The target is a DUF2442 domain-containing protein from Eubacteriales, and the sequence used here may be a single domain of it. The site comprises short helical segments and their adjoining loops, together with nearby strand residues.

Target sequence: MVFGRHTMETILKAVTPLLDYRLALTFRNGSSAVVNMERRVRTLRFARLASPQVFSSVKADGDKVVWQDGGMSFGVYFHELLDAMLME

Starting design, a 68-residue minibinder: PKLTLAQIIGHYIDIIENSKSKKVKLEAAKELLKEVEKAREKGLGDGYYIPSEASVKEAQALVDYFSQ

On the target, the site spans Val41 to Pro52 and also includes Asp69 and Phe74. The binder meets it with three helices and the loop between helices 2 and 3. Each round makes one or two mutations in the running best and is compared with it. All structures and binding effects described here are computed estimates that remain to be confirmed by experiment.

## Round 1: G10A and I13V

Once G10A and I13V are introduced, the predicted interaction with the target weakens greatly. In binder helix 1, Gly10 only grazes target Arg48, while Ile13 rests against target Leu44 and Arg45. The variant cannot be placed reliably on the target. The added methyl group may crowd the interface, or the shorter valine may leave a gap, but the two effects are not separated. The starting design remains the running best.

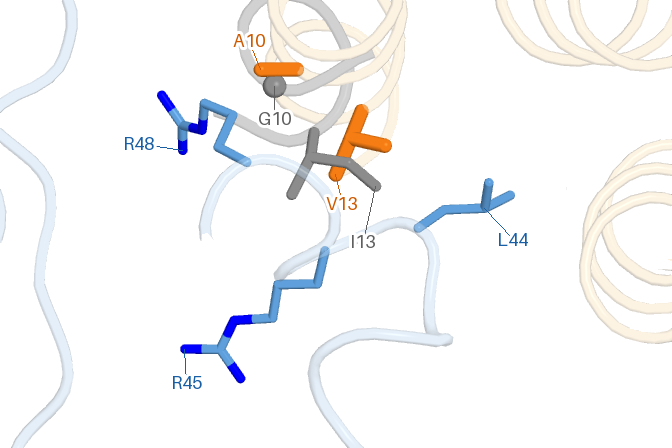
G10A and I13V near target Leu44, Arg45 and Arg48, with old side chains in gray, new ones in orange and target residues in blue. Dashes in these pictures mark polar contacts in a single prediction; a bond that most other predictions lack is treated as absent in the text.

## Round 2: Q7L and E17Q

Following Q7L and E17Q, the complex is predicted to be far less stable. In helix 1, Gln7 hydrogen-bonds to target Asp69 and Glu17 forms a salt bridge with target Arg45. Leucine's side chain cannot hydrogen-bond and glutamine carries no charge, so either loss could explain why no dependable bound arrangement emerges. Neither mutation is kept.

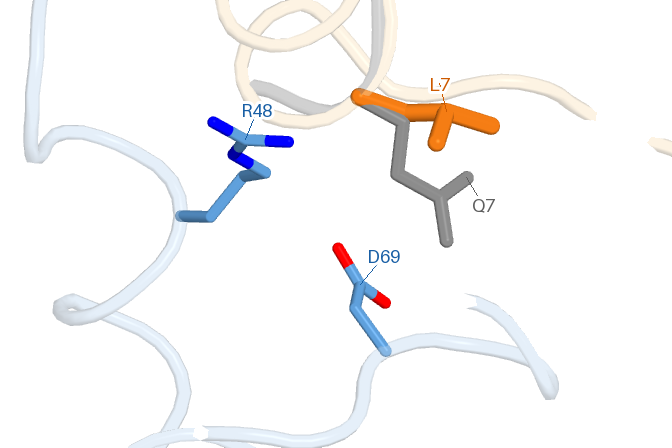
Q7L beside target Arg48 and Asp69, with the variant overlaid on the earlier design's pose.

## Round 3: Q7E and E58Y

For predicted binding, the pairing of Q7E and E58Y is strongly detrimental. Glu58, in binder helix 3, lies against target Thr43 and Leu44 and hydrogen-bonds to the Leu44 backbone. The variant's position is uncertain. A bulky tyrosine may fail to reproduce that bond, and glutamate at position 7 may repel target Asp69. The pair is discarded.

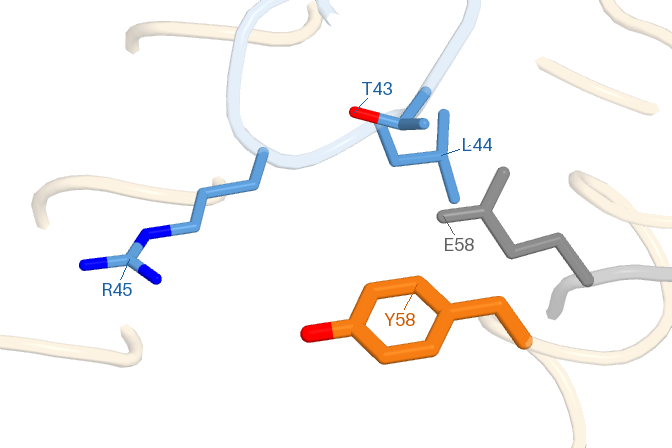
E58Y with target Thr43, Leu44 and Arg45.

## Round 4: I9M and Y48F

Together, I9M and Y48F sharply lower the predicted affinity. Met9 in helix 1 still touches target Leu44, as isoleucine does. In the binder loop, Tyr48 covers target Ala50, Ser51 and Pro52, whereas Phe48 reaches only Ala50. Neighboring Tyr49 gains contact with target Arg42. Reduced loop packing or the more flexible methionine could be responsible, and neither is carried forward.

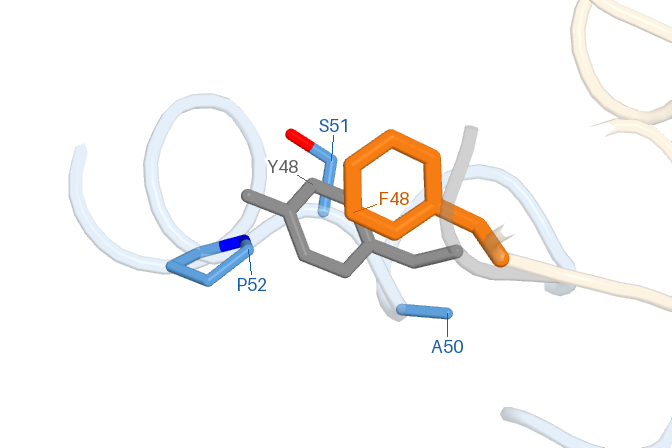
Y48F with target Ala50, Ser51 and Pro52.

## Round 5: E58R

Once E58R is introduced, the modelled interaction weakens markedly. Glu58's fit against target Thr43 and Leu44 gives way to a poorly defined complex. A carboxylate can accept a hydrogen bond from a backbone amide, which arginine's side chain cannot, and a positive charge may also be unwelcome in this arginine-rich site. Glu58 stays.

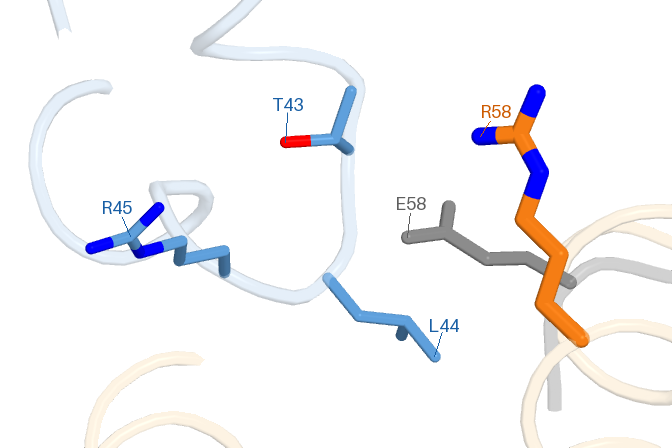
E58R with target Thr43, Leu44 and Arg45.

## Round 6: G10E and Y49D

Following G10E and Y49D, the computed complex is much less stable. Tyr49 in the binder loop normally sits against target Ala47, and aspartate replaces that aromatic surface with a small charged group. Glutamate at position 10 adds bulk where helix 1 passes target Arg48. With no trustworthy placement of the variant, either remains a possible cause, and both are dropped.

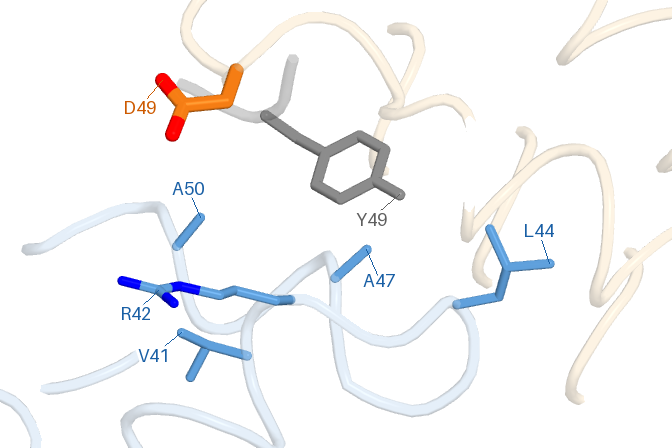
Y49D superimposed on the earlier design's pose, with target Val41, Arg42, Leu44, Ala47 and Ala50.

## Round 7: E58P

For binding to the target, E58P is predicted to be highly detrimental. No clear binding mode is found. Proline lacks the carboxylate with which Glu58 can engage the backbone of target Leu44, and it may also distort binder helix 3. The running best is unchanged.

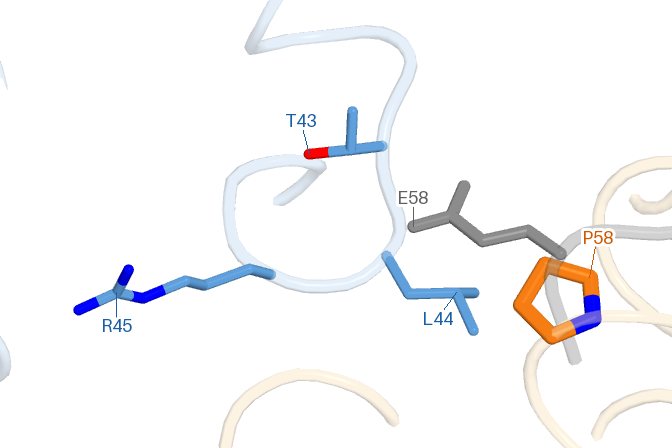
E58P with target Thr43, Leu44 and Arg45.

## Round 8: I9F and G10E

The combination of I9F and G10E greatly lowers the expected affinity. Both enlarge residues on the target-facing side of helix 1, where Ile9 meets target Leu44 and Gly10 skims target Arg48. The variant has no well-supported position on the target. Overcrowding is a plausible reason, although it cannot be assigned to either mutation alone. Neither is retained.

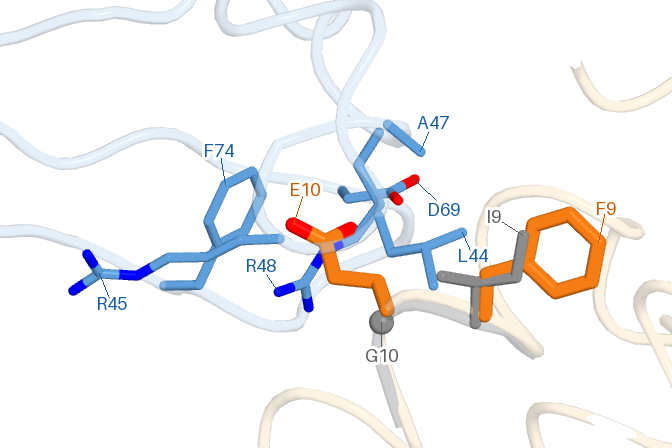
I9F and G10E overlaid on the earlier design's pose, with target Leu44, Arg45, Ala47, Arg48, Asp69 and Phe74.

## Round 9: L32W

Once L32W is introduced, the predicted interaction weakens severely. Leu32 reaches from binder helix 2 to target Leu44, joining binder Ile9 and Ile13 in a hydrophobic pocket around it. The tryptophan variant cannot be positioned with confidence, perhaps because the indole takes space that Leu44 needs. Leu32 is kept.

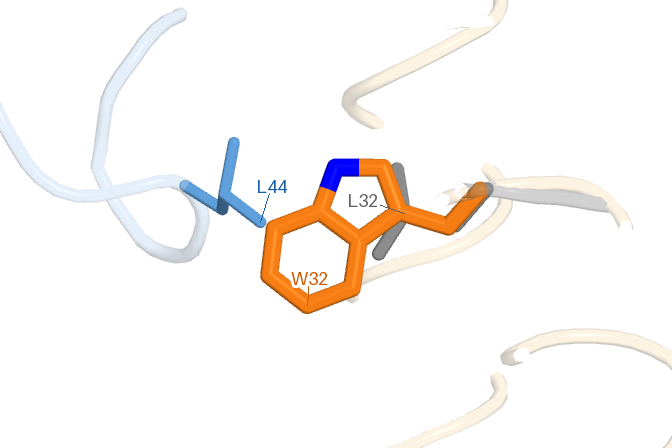
L32W and target Leu44, with the variant placed on the earlier design's pose.

## Round 10: Y49F

Following Y49F, the complex is predicted to be about equally stable. Phe49 keeps the loop's contact with target Ala47 and also reaches target Arg42 and Leu44, while binder Val36 now touches Leu44 as well. The hydroxyl appears dispensable, but the additional contacts bring no clear advantage. The starting design remains the running best.

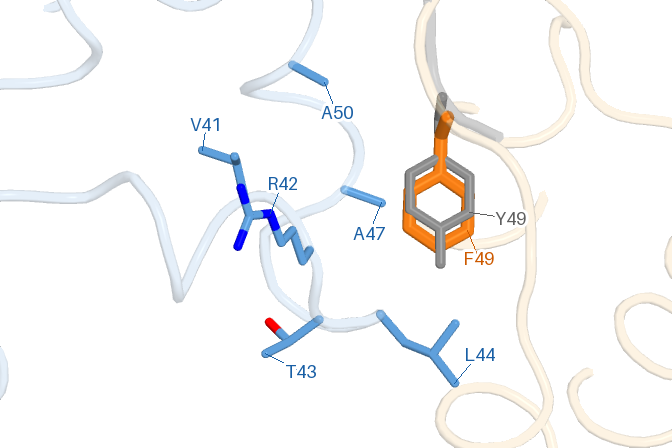
Y49F with target Val41, Arg42, Thr43, Leu44, Ala47 and Ala50.

## Round 11: Q7K and D14T

For modelled binding, Q7K with D14T is strongly detrimental. Lys7 replaces the hydrogen bond to target Asp69 with a salt bridge. Further along helix 1, Asp14's salt bridge with target Arg48 becomes a hydrogen bond from Thr14, which also touches target Met72. Elsewhere, the binder's Gly10 backbone bonds to Arg48 and its Tyr49 reaches target Arg42, but its Ala6 and Glu17 lose their packing against Arg48 and target Arg45, respectively. Helix 1 may have shifted into a poorer fit that the new contacts do not offset. Both mutations are dropped.

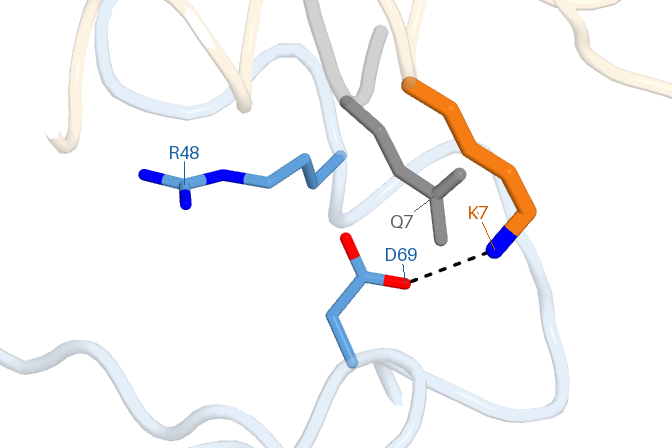
Q7K with target Arg48 and Asp69.

## Round 12: R40F and Y49F

Together, R40F and Y49F raise the predicted affinity. As in round 10, Phe49 extends from target Ala47 to Arg42 and Leu44, and binder Val36 joins the pocket around Leu44. Position 40, in binder helix 2, makes no persistent target contact as either arginine or phenylalanine. Because Y49F alone is roughly neutral, R40F appears to supply the difference, by itself or in concert with Phe49, but the contacts do not explain how. This variant becomes the running best.

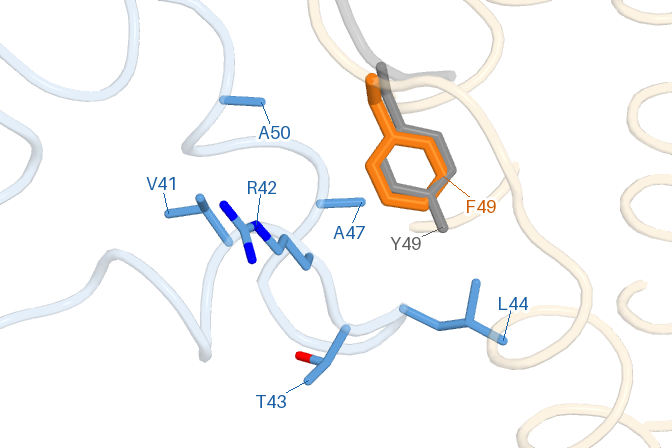
Y49F in the double mutant, with target Val41, Arg42, Thr43, Leu44, Ala47 and Ala50.

## Round 13: I13D and F49W

Once I13D and F49W are introduced, the computed interaction weakens greatly. Binder Ile13 and Phe49 both border target Leu44 in the running best, and the variant yields no reliable complex. Aspartate would put a charge against that nonpolar side chain, while tryptophan may be too large for the space by target Arg42 and Ala47. Neither is adopted.

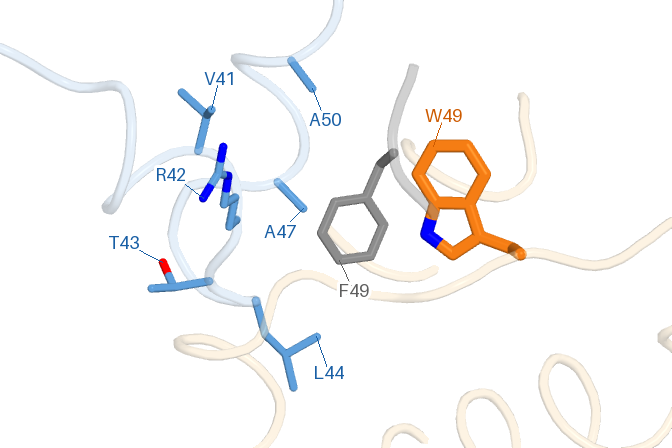
F49W superimposed on the earlier design's pose, with target Val41, Arg42, Thr43, Leu44, Ala47 and Ala50.

## Round 14: E58Y

Following E58Y, now made alone, the predicted complex is far less stable. Tyr58 still lies against target Leu44, but the hydrogen bond to its backbone and the contact with target Thr43 are gone. Taken with the arginine and proline results, this suggests that the position depends on glutamate's polar interaction, for which packing alone is no substitute. Glu58 is again retained.

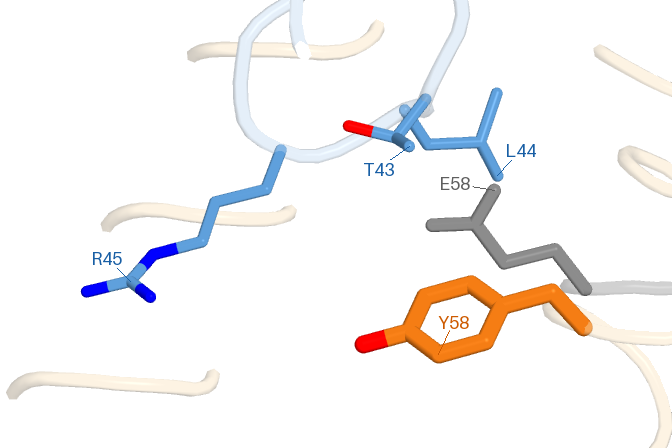
The single mutation E58Y with target Thr43, Leu44 and Arg45.

## Round 15: I13A

For predicted binding, I13A is severely detrimental. Ile13 spans target Leu44 and Arg45, and with alanine the binder's placement becomes uncertain. Alanine suits helices well, so lost hydrophobic contact is a likelier cause than disruption of helix 1. The mutation is discarded.

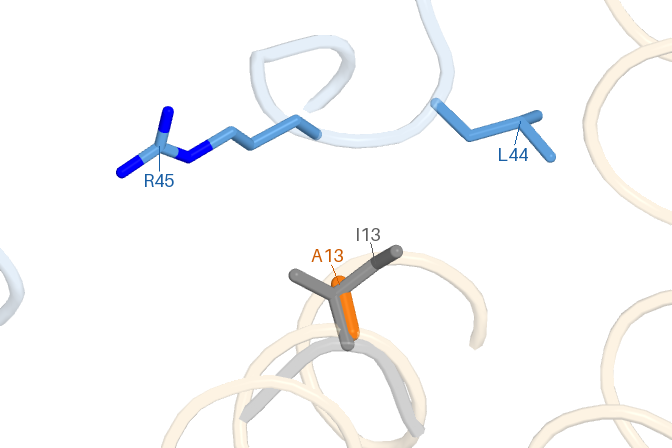
I13A overlaid on the earlier design's pose, with target Leu44 and Arg45.

## Round 16: I13T

The I13T mutation lowers the expected affinity by a wide margin. Again, no convincing bound geometry emerges. Threonine shares isoleucine's β-branching but is shorter and polar, which suggests that covering target Leu44 and Arg45 takes a larger nonpolar side chain. The running best keeps Ile13.

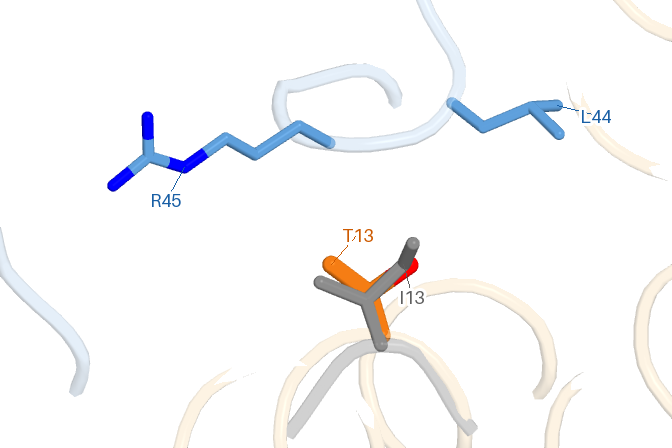
I13T overlaid on the earlier design's pose, with target Leu44 and Arg45.

## Round 17: S55N

Once S55N is introduced, the predicted interaction strengthens. Ser55 in binder helix 3 only brushes target Arg42 and Leu44. Asn55 hydrogen-bonds to the Arg42 backbone and settles against Leu44, while binder Phe49 gives up its own Leu44 contact. The longer amide side chain probably bridges a gap that serine cannot. S55N joins R40F and Y49F in the running best.

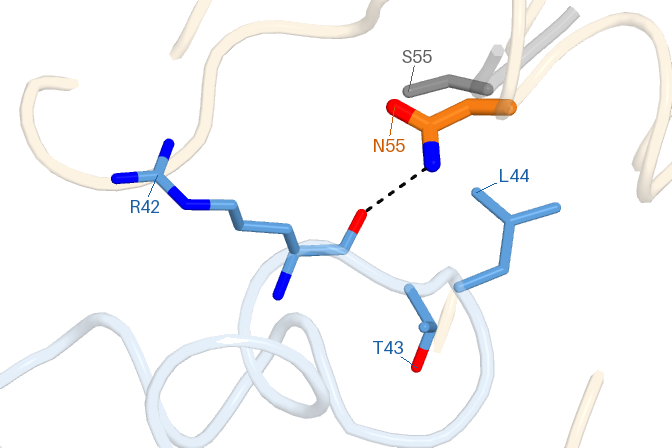
S55N with target Arg42, Thr43 and Leu44.

## Round 18: Q7E

Following Q7E, the modelled complex is less stable. Gln7's hydrogen bond to target Asp69 is replaced by a close approach of negative charges. Binder Ala6 also loses contact with target Arg48, which instead bonds to the backbone of binder Gly10. Glutamine and glutamate are nearly the same size, so repulsion and the missing hydrogen-bond donor are the likely causes. Gln7 is kept.

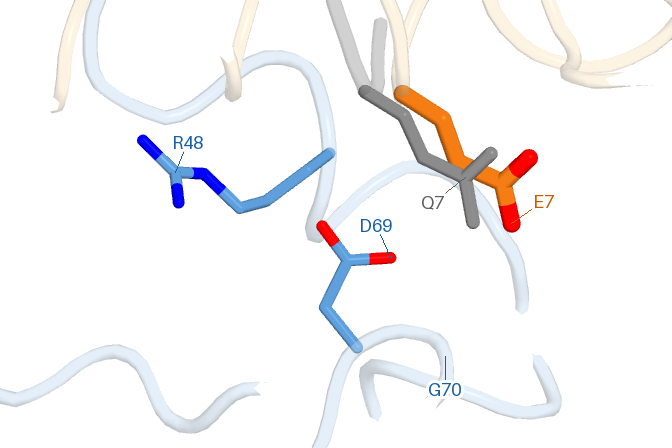
Q7E with target Arg48, Asp69 and Gly70.

## Final design

The best design overall is that of round 17, which carries R40F, Y49F and S55N. It is predicted to bind far better than the starting design, and its interface is modelled with confidence.

Final sequence: PKLTLAQIIGHYIDIIENSKSKKVKLEAAKELLKEVEKAFEKGLGDGYFIPSEANVKEAQALVDYFSQ

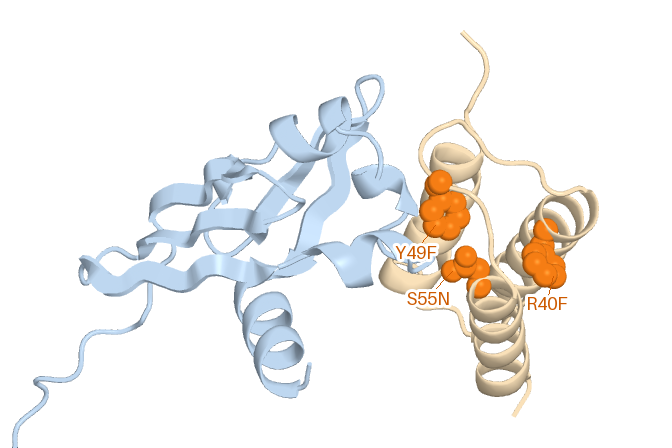
The whole final complex, with the target in pale blue, the binder in pale orange and the side chains changed by R40F, Y49F and S55N as orange spheres.

## What the target wants from a binder

The predictions favor a binder that encloses target Leu44 with aliphatic side chains, here Ile9, Ile13, Leu32 and Val36, and that hydrogen-bonds to the nearby target backbone, through Glu58 to Leu44 and Asn55 to Arg42. Aromatic loop residues extend the interface, with binder Tyr48 across target Ala50 to Pro52 and binder Phe49 against target Arg42 and Ala47. Phenylalanine at binder position 40 is favored alongside Phe49, despite having no lasting contact with the target.

Along helix 1, the favored design matches the target's charges, pairing Asp14 with target Arg48, Glu17 with target Arg45 and the neutral donor Gln7 with target Asp69. Binder Ala6 and Gly10 stay small where the helix passes Arg48. The evidence for binder positions 9, 10, 14, 17 and 48 comes only from paired mutations, and positions 6 and 36 are not varied.

The clearest changes for a binder to avoid, according to the predictions, are a small or polar residue at position 13, a bulky ring at position 32, loss of the glutamate at position 58 and a negative charge facing target Asp69.